Researcher: One glutamine on this target, an HTH arsR-type domain-containing protein from the Terrabacteria group, meets both chains of an antibody Fv.

Target: MPIIEELAAAVSLFHSLADPSRLLILRRLGQSEARVRDLTDELGLAQSTVSEHVACLRDCGLVTARAEGRQNFYSVATPEVLDVLESAQQLLASTGHKVDLCTTYGSQTR

Starting design: VH: EVTLKESGPALVKPTQTLTLTCTFSGFSLSTFLEVVGWIRQPPGKALEWLANIDSNDLKVYNPSLKNRLTISKDTSKNQVVLTMTNMDPVDTATYYCARITRFAFAVWGQGTMVTVSS VL: DIQMTQSPSSLSASVGDRVTITCLASEDILKHLAWYQQKPGKAPKLLIYAADFLQSGVPSRFSGSGSGTDYTLTISSLQPEDFATYYCQQSLSGPWTFGGGTKVEIK

The two are predicted to dock like this:
């Protein structure tokens, strides 16, 4: 019998992914490690935005950091993170992206 | 079923530009997480990574070769194109394209042998 | 650049033997390590990703282990079709680099 605590953790996991900038960062880190500067240059995001999102992803256990001198290199903590993103993509394809037209969560609500 | 196939010239003269095309099926580079890369292997030698391109047109090159390489894609044709300038006999190798998933080259094309000689 | 050193460079073993191949990275690669099998004239085939995850369709006699800088590919019971060259590859840091390969010969 599932415990309410397991549902709360799952909800928190989805909240950690519910941001376009964090999804872009995770996609990029799925290829290889990167510094904040690499992410800002490659993704066209502001440095403060990248730093805040990477810190969030790290605190949530989705990303890990490797220190080298004064720089931190970030990487995806485990391949299951990418499996979640891949499954979400497959679901979008299977449902014809109907969630984007949803009156509660669709793109017109943003 | 995911498949990839490399095409291009089998013979290139020194200083010429090599253009290789990877045609794939079973996935699309319009899909959020998709990445295609190029790898080469000189005869009897180890594998060497060349470049990647993802669905967002993010391009990453091997730094030792970056001034000679250009990677691009045509999403509507399911193709990725690699261009390598100033070919030299040391660039003689089998060239592979591959789909990258979970930090690895998960599915490879059969490879195409490119010989660089006068 | 992260250098990958494989050992041994070659080995001979009998069908049914347990075979281990070692890959040493020049720095911690955080389990961003893949193993490939390549038969003569063929493209490489992915066996193991993320150090210890078995790729779909790969026989369970193949397994990977390790962390930090030291990684191992194990074939628990060598089969005749396992004659091949095996490569490790790190994907933590660009440029992505491969080991020099280990040639496995069946006695």
């Amino acid at each position: 019998m599932p415990i309410i605590e397991e549902l709360a953790a799952a909800v928190s996991l989805f909240h950690s992914l519910a941001d376009p900038s964090r999804l872009l960062i995770l996609r990029r880190l799925g290829q290889s490690e990167a510094r904040v500067r690499d992410l800002t240059d490659e993704l066209g995001l502001a440095q403060s935005t990248v730093s805040e999102h990477v810190a969030c992803l790290r605190d949530c256990g989705l990303v890990t950091a490797r220190a080298e001198g004064r720089q931190n290199f970030y990487s995806v903590a485990t391949p299951e993170v990418l499996d979640v993103l891949e499954s979400a993509q497959q679901l979008l394809a299977s449902t014809g992206h109907k969630v984007d037209l949803c009156t509660t969560y669709g793109s017109q609500t943003r | 079923e995911v498949t990839l196939k490399e095409s291009g010239p089998a013979l290139v003269k020194p200083t010429q530009t090599l253009t290789l095309t990877c045609t794939f099926s079973g996935f699309s580079l319009s899909t959020f997480l998709e990445v295609v890369g190029w790898i080469r292997q000189p005869p009897g030698k180890a594998l060497e990574w060349l470049a990647n391109i993802d669905s967002n047109d993010l391009k990453v090159y091997n730094p030792s070769l970056k001034n000679r390489l250009t990677i691009s894609k045509d999403t509507s044709k399911n193709q990725v194109v690699l261009t390598m300038t100033n070919m030299d006999p040391v660039d003689t190798a089998t060239y592979y394209c591959a789909r990258i998933t979970r930090f690895a080259f998960a599915v490879w094309g059969q490879g195409t042998m490119v010989t660089v000689s006068s | 650049d992260i250098q990958m050193t494989q050992s041994p460079s070659s080995l001979s073993a009998s069908v049914g033997d347990r075979v281990t191949i070692t890959c040493l990275a020049s720095e911690d690669i955080l389990k961003h390590l893949a193993w490939y099998q390549q038969k003569p004239g063929k493209a490489p085939k992915l066996l193991i990703y993320a150090a210890d995850f078995l790729q779909s369709g790969v026989p369970s006699r193949f397994s990977g282990s390790g962390s930090g800088t030291d990684y191992t590919l194990t074939i628990s019971s060598l089969q005749p079709e396992d004659f091949a060259t095996y490569y490790c590859q790190q994907s933590l840091s660009g440029p992505w680099t491969f080991g020099g390969g280990t040639k496995v010969e069946i006695k």

Modeller: That is Q31. All structures and effects here are predictions, which real binding may not follow. Numbering is sequential along each chain, and residues without a chain label are the target's.

Researcher: Heavy-chain T31 rests against Q89, and light-chain S93 hydrogen-bonds to E33. Is a variant with heavy-chain T31L and light-chain S93E a poorer binder than the start?

Modeller: Yes, it is predicted to be far poorer, with no reliable pose, so the start remains the working design. The glutamate may repel E33, but either substitution could be responsible.

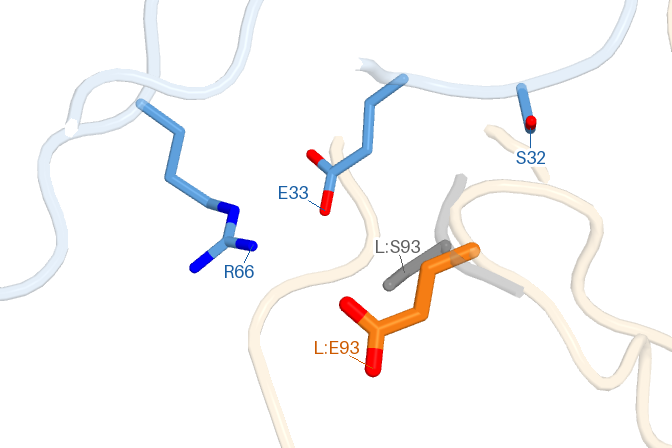
Light-chain S93E near S32, E33 and R66, with the old side chain gray, the new one orange and target residues blue. Here and below, any dashes link polar atoms that lie close in one sampled model; a bond that most other predictions lack is treated as absent in the text.

Researcher: Heavy-chain V60 grazes Q31, and heavy-chain T101 has no consistent partner. Do heavy-chain V60F and T101K do anything to binding?

Modeller: Yes, they strengthen predicted binding, and both are kept. The phenylalanine lies against R28, Q31 and E42, while the lysine forms a salt bridge with E86. Added packing, charge pairing or both may help.

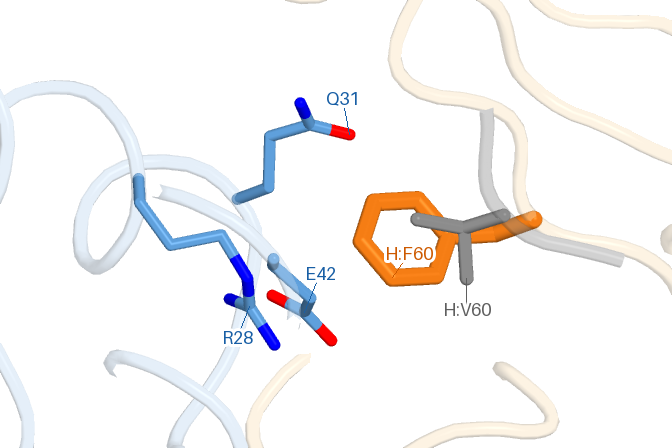
Heavy-chain V60F with target R28, Q31 and E42.

Researcher: Light-chain W96, in CDR-L3, contacts Q31 and S32 and hydrogen-bonds to the Q31 backbone. True or false: light-chain W96Y weakens binding.

Modeller: False, modelled binding is stronger, and tyrosine joins the working design. It keeps the hydrogen bond but loses the packing, so the contacts don't explain the gain.

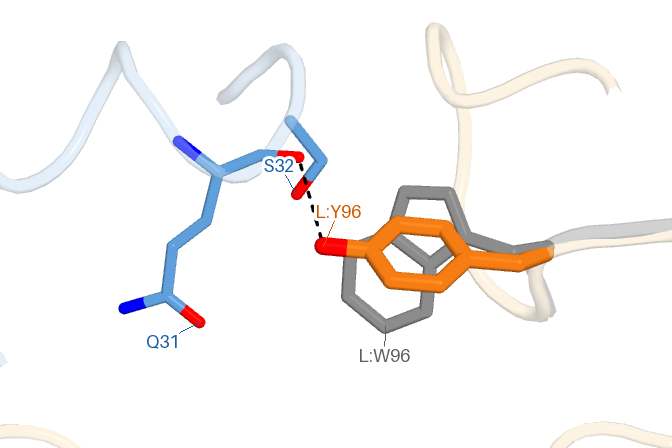
Light-chain W96Y with target Q31 and S32.

Researcher: Heavy-chain F32 touches L23, L24 and R27. Light-chain L92 lies against E33, their backbones hydrogen-bonded. Is binding worse after heavy-chain F32Y and light-chain L92G?

Modeller: Yes, far worse in the prediction, and both are dropped. No dependable pose emerges. A hydroxyl may suit the target's leucines poorly, or glycine may loosen CDR-L3.

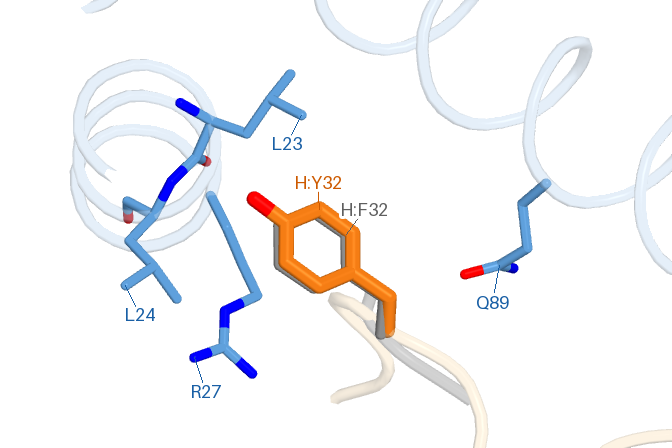
Heavy-chain F32Y, laid onto the earlier pose, with target L23, L24, R27 and Q89.

Researcher: Heavy-chain N56 leans on R27. Does heavy-chain N56W, with light-chain L92K at the E33 contact, give a poorer binder?

Modeller: Yes, a much poorer one is expected, so neither stays. Its placement is uncertain, leaving no contacts to explain why. Putting lysine near a glutamate evidently guarantees nothing.

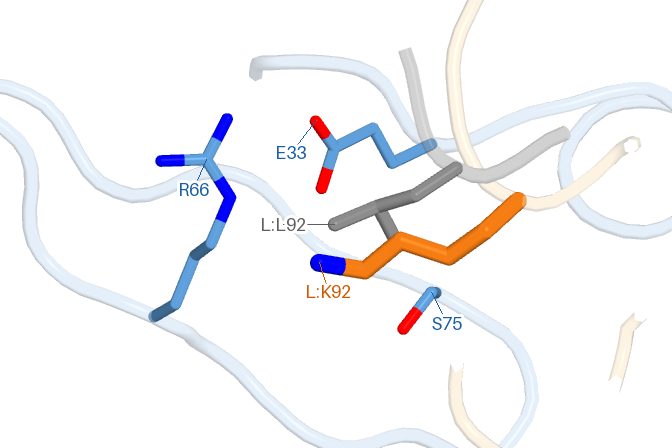
Light-chain L92K with target E33, R66 and S75.

Researcher: Heavy-chain R102 forms a salt bridge with D83, and light-chain L92 and S93 touch E33. Does heavy-chain R102M with light-chain L92Y and S93K affect binding?

Modeller: Yes, computed binding weakens sharply, without a trustworthy pose, and the working design stands. Methionine cannot pair with the charge of D83, though the light-chain substitutions may matter too.

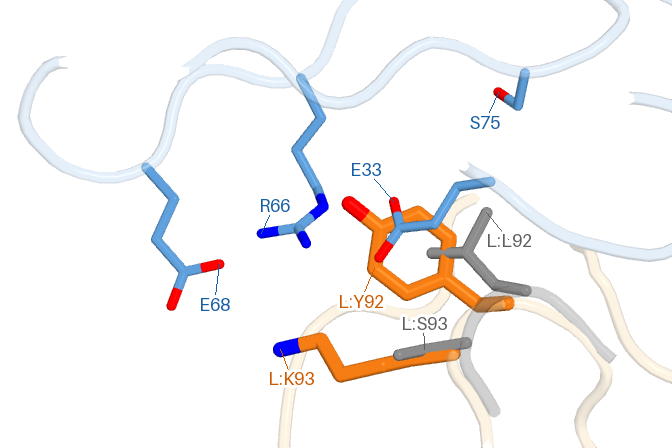
Light-chain L92Y and S93K, laid onto the earlier pose, with target E33, R66, E68 and S75.

Researcher: Heavy-chain S55 hydrogen-bonds to R27, heavy-chain F60 spans R28, Q31 and E42, and light-chain Y96 bonds to the Q31 backbone. True or false: heavy-chain S55F and F60H with light-chain Y96H weaken binding.

Modeller: True, it is predicted weaker, and none is kept. The new phenylalanine touches R27, and heavy-chain H60 retains R28 and hydrogen-bonds to E42. But neither histidine holds Q31, and heavy-chain N52 loses its bond there. That looser grip may outweigh the new contacts.

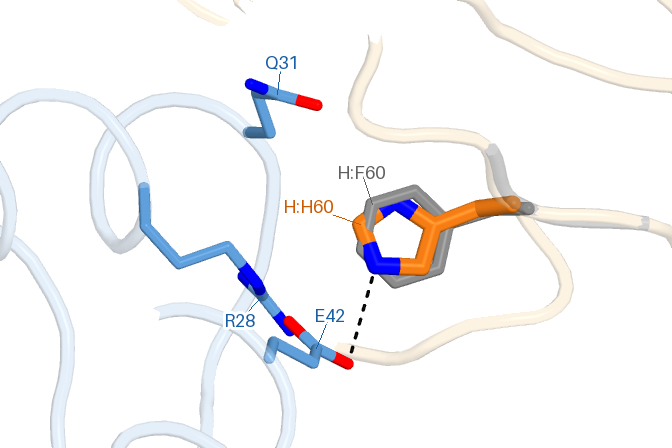
Heavy-chain F60H with target R28, Q31 and E42.

Researcher: Heavy-chain F60W alone enlarges the ring touching R28, Q31 and E42. Is that variant a poorer binder?

Modeller: Yes, poorer as modelled, so phenylalanine stays. Tryptophan keeps only R28, and heavy-chain D54 loses its hydrogen bond to Q31. The larger ring probably fits this spot badly.

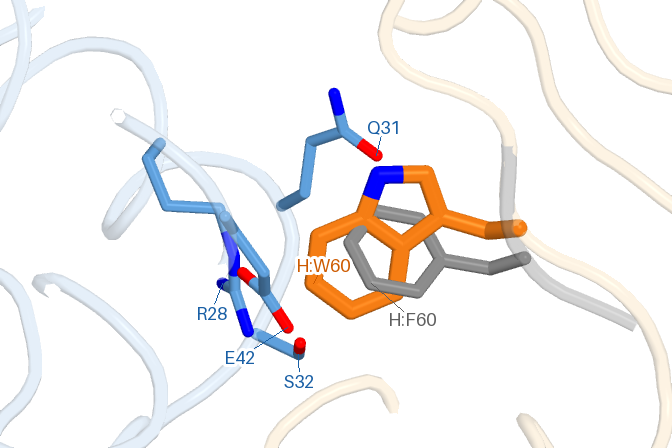
Heavy-chain F60W with target R28, Q31, S32 and E42.

Researcher: Heavy-chain K101, in CDR-H3, forms the salt bridge with E86. Does heavy-chain K101N do anything at all?

Modeller: Not really, it is predicted to be neutral, and lysine remains. Asparagine hydrogen-bonds to E86, suggesting that an uncharged polar partner serves about as well.

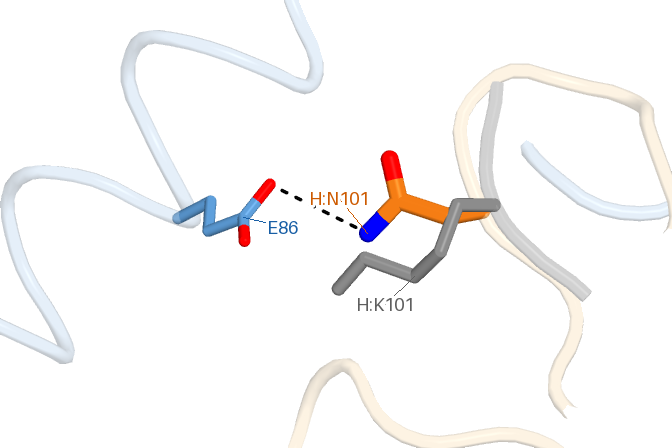
Heavy-chain K101N with target E86.

Researcher: Heavy-chain L33 nestles among R27, L85, E86 and Q89, and light-chain F53 covers P79 and E80. True or false: heavy-chain L33W with light-chain F53I makes a weaker binder.

Modeller: True, expected binding falls, and both are set aside. Tryptophan gains L23 but loses E86, while isoleucine keeps only P79. Light-chain Y49 also leaves P79, and heavy-chain D54 loses its Q31 bond. Extra bulk in CDR-H1 or thinner coverage around P79 could be the cause.

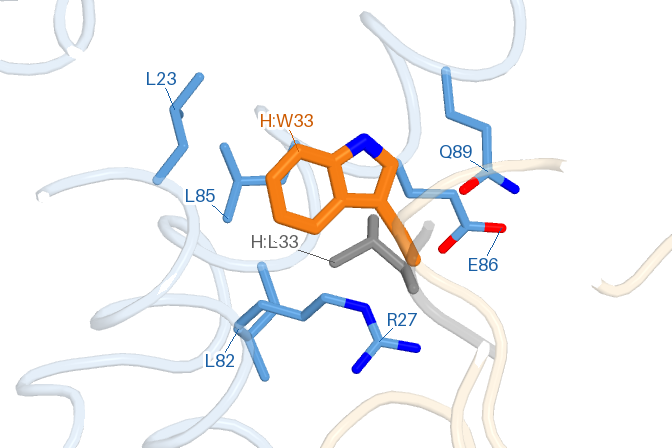
Heavy-chain L33W with target L23, R27, L82, L85, E86 and Q89.

Researcher: Heavy-chain F32 and L33 together cover L23, L24, R27 and L85, while heavy-chain L58 touches E42. Is binding worse after heavy-chain F32E, L33Q and L58Y?

Modeller: Yes, predicted binding is far worse, with no convincing pose, so none carries forward. Charged and polar side chains probably suit that leucine patch poorly, though the tyrosine's effect cannot be separated.

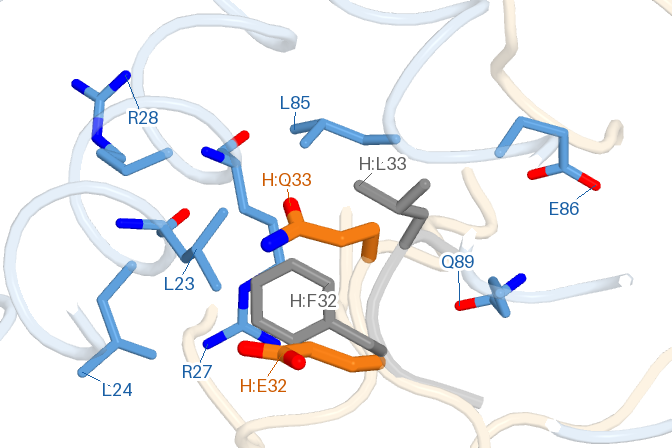
Heavy-chain F32E and L33Q, laid onto the earlier pose, with target L23, L24, R27, R28, L85, E86 and Q89.

Researcher: Heavy-chain F60V puts valine back where the ring meets R28, Q31 and E42. Is this variant poorer than the working design?

Modeller: Yes, it is computed to bind more weakly, so phenylalanine stays. Valine only brushes Q31, and the heavy-chain D54 bond disappears, although heavy-chain L58 regains R28. This isolates the phenylalanine's value: it seems to fill a space valine cannot.

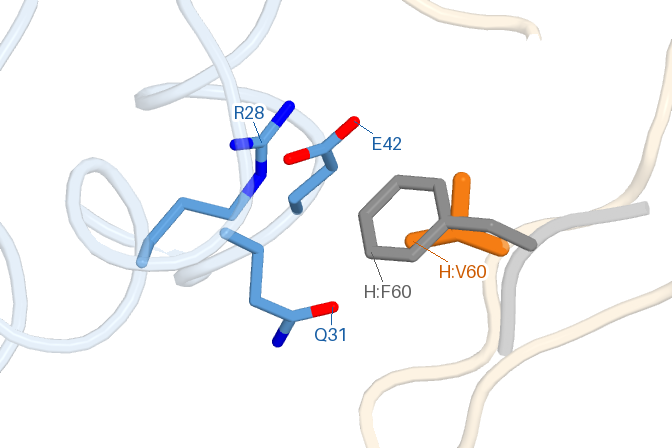
Heavy-chain F60V with target R28, Q31 and E42.

Researcher: Heavy-chain V35 contacts Q31, heavy-chain N56 contacts R27, and light-chain G94 skims S32. Do heavy-chain V35A and N56Y with light-chain G94L change binding?

Modeller: Yes, they strengthen it in the prediction, and all enter the working design. Tyrosine reaches L24 as well as R27, leucine settles against S32, and alanine nearly loses Q31. Broader packing is a plausible reason, but no single substitution can be credited.

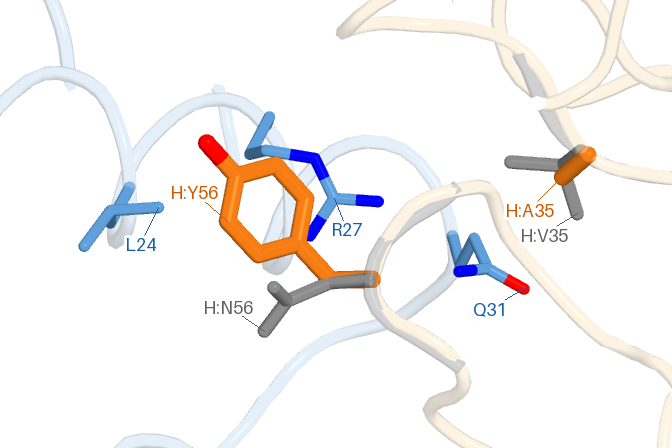
Heavy-chain N56Y and V35A with target L24, R27 and Q31.

Researcher: Light-chain L94 now sits against S32. True or false: light-chain L94F weakens binding.

Modeller: False, modelled binding barely shifts, and leucine is retained. Phenylalanine touches both Q31 and S32, so the position seems to tolerate a ring without benefiting.

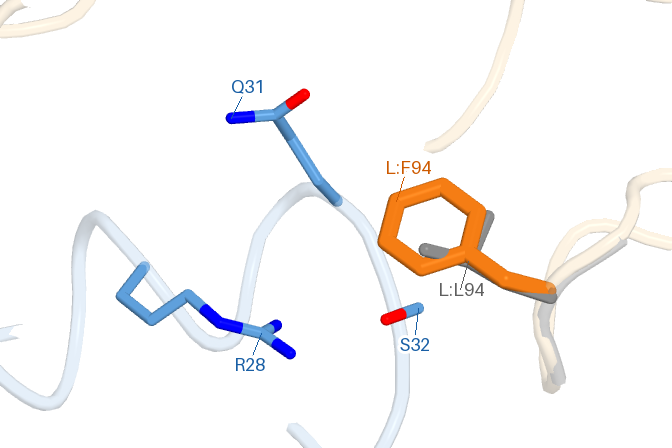
Light-chain L94F with target R28, Q31 and S32.

Researcher: Heavy-chain L58 touches E42, light-chain H32 hardly reaches S75 and V76, and light-chain Y96 bonds to the Q31 backbone. Is binding worse after heavy-chain L58I with light-chain H32K and Y96W?

Modeller: Yes, it is predicted worse, and the working design stands. Isoleucine keeps E42, and lysine hydrogen-bonds to the V76 backbone. However, tryptophan lacks the Q31 bond, and heavy-chain N52 and F60 lose their Q31 contacts, which may account for the decline.

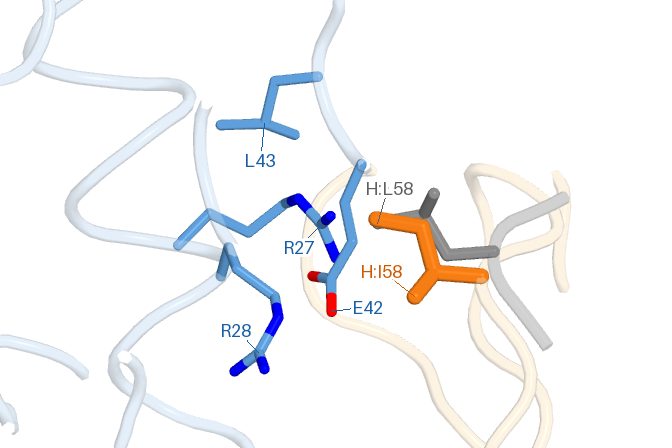
Heavy-chain L58I with target R27, R28, E42 and L43.

Researcher: Which design is best overall?

Modeller: The one carrying heavy-chain V35A, N56Y, V60F and T101K with light-chain G94L and W96Y. It is predicted to bind far better than the start, with a confidently modelled interface.

Its sequence: VH: EVTLKESGPALVKPTQTLTLTCTFSGFSLSTFLEAVGWIRQPPGKALEWLANIDSYDLKFYNPSLKNRLTISKDTSKNQVVLTMTNMDPVDTATYYCARIKRFAFAVWGQGTMVTVSS VL: DIQMTQSPSSLSASVGDRVTITCLASEDILKHLAWYQQKPGKAPKLLIYAADFLQSGVPSRFSGSGSGTDYTLTISSLQPEDFATYYCQQSLSLPYTFGGGTKVEIK

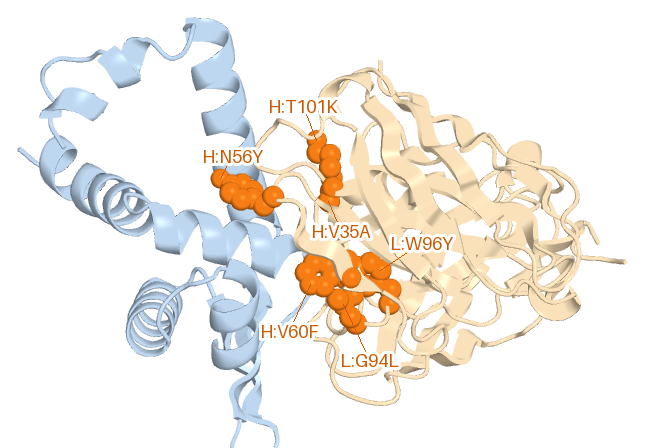
The final complex, with the target pale blue, the binder pale orange and side chains that differ from the start as orange spheres.

Researcher: What does this target want from a binder?

Modeller: The predictions favor well-sized rings around Q31: phenylalanine at heavy-chain 60, rather than valine or tryptophan, and tyrosine at light-chain 96. Single substitutions support both. Heavy-chain N52 and D54 add hydrogen bonds to Q31, and E86 accepts either lysine or asparagine at heavy-chain 101.

Less certainly, because the substitutions come in groups, they favor hydrophobic heavy-chain F32 and L33 and aromatic heavy-chain Y56 over R27 and the nearby leucines, heavy-chain R102 opposite D83, and light-chain L92, S93 and L94 along E33 and S32. Heavy-chain F103 and light-chain Y49 and F53 supply rings around P79.

They argue against putting polar side chains on the leucine patch, placing an acid beside E33, or trading Q31 hydrogen bonds for contacts elsewhere. Light-chain L92 also deserves caution, since every combination replacing it is predicted to bind far worse.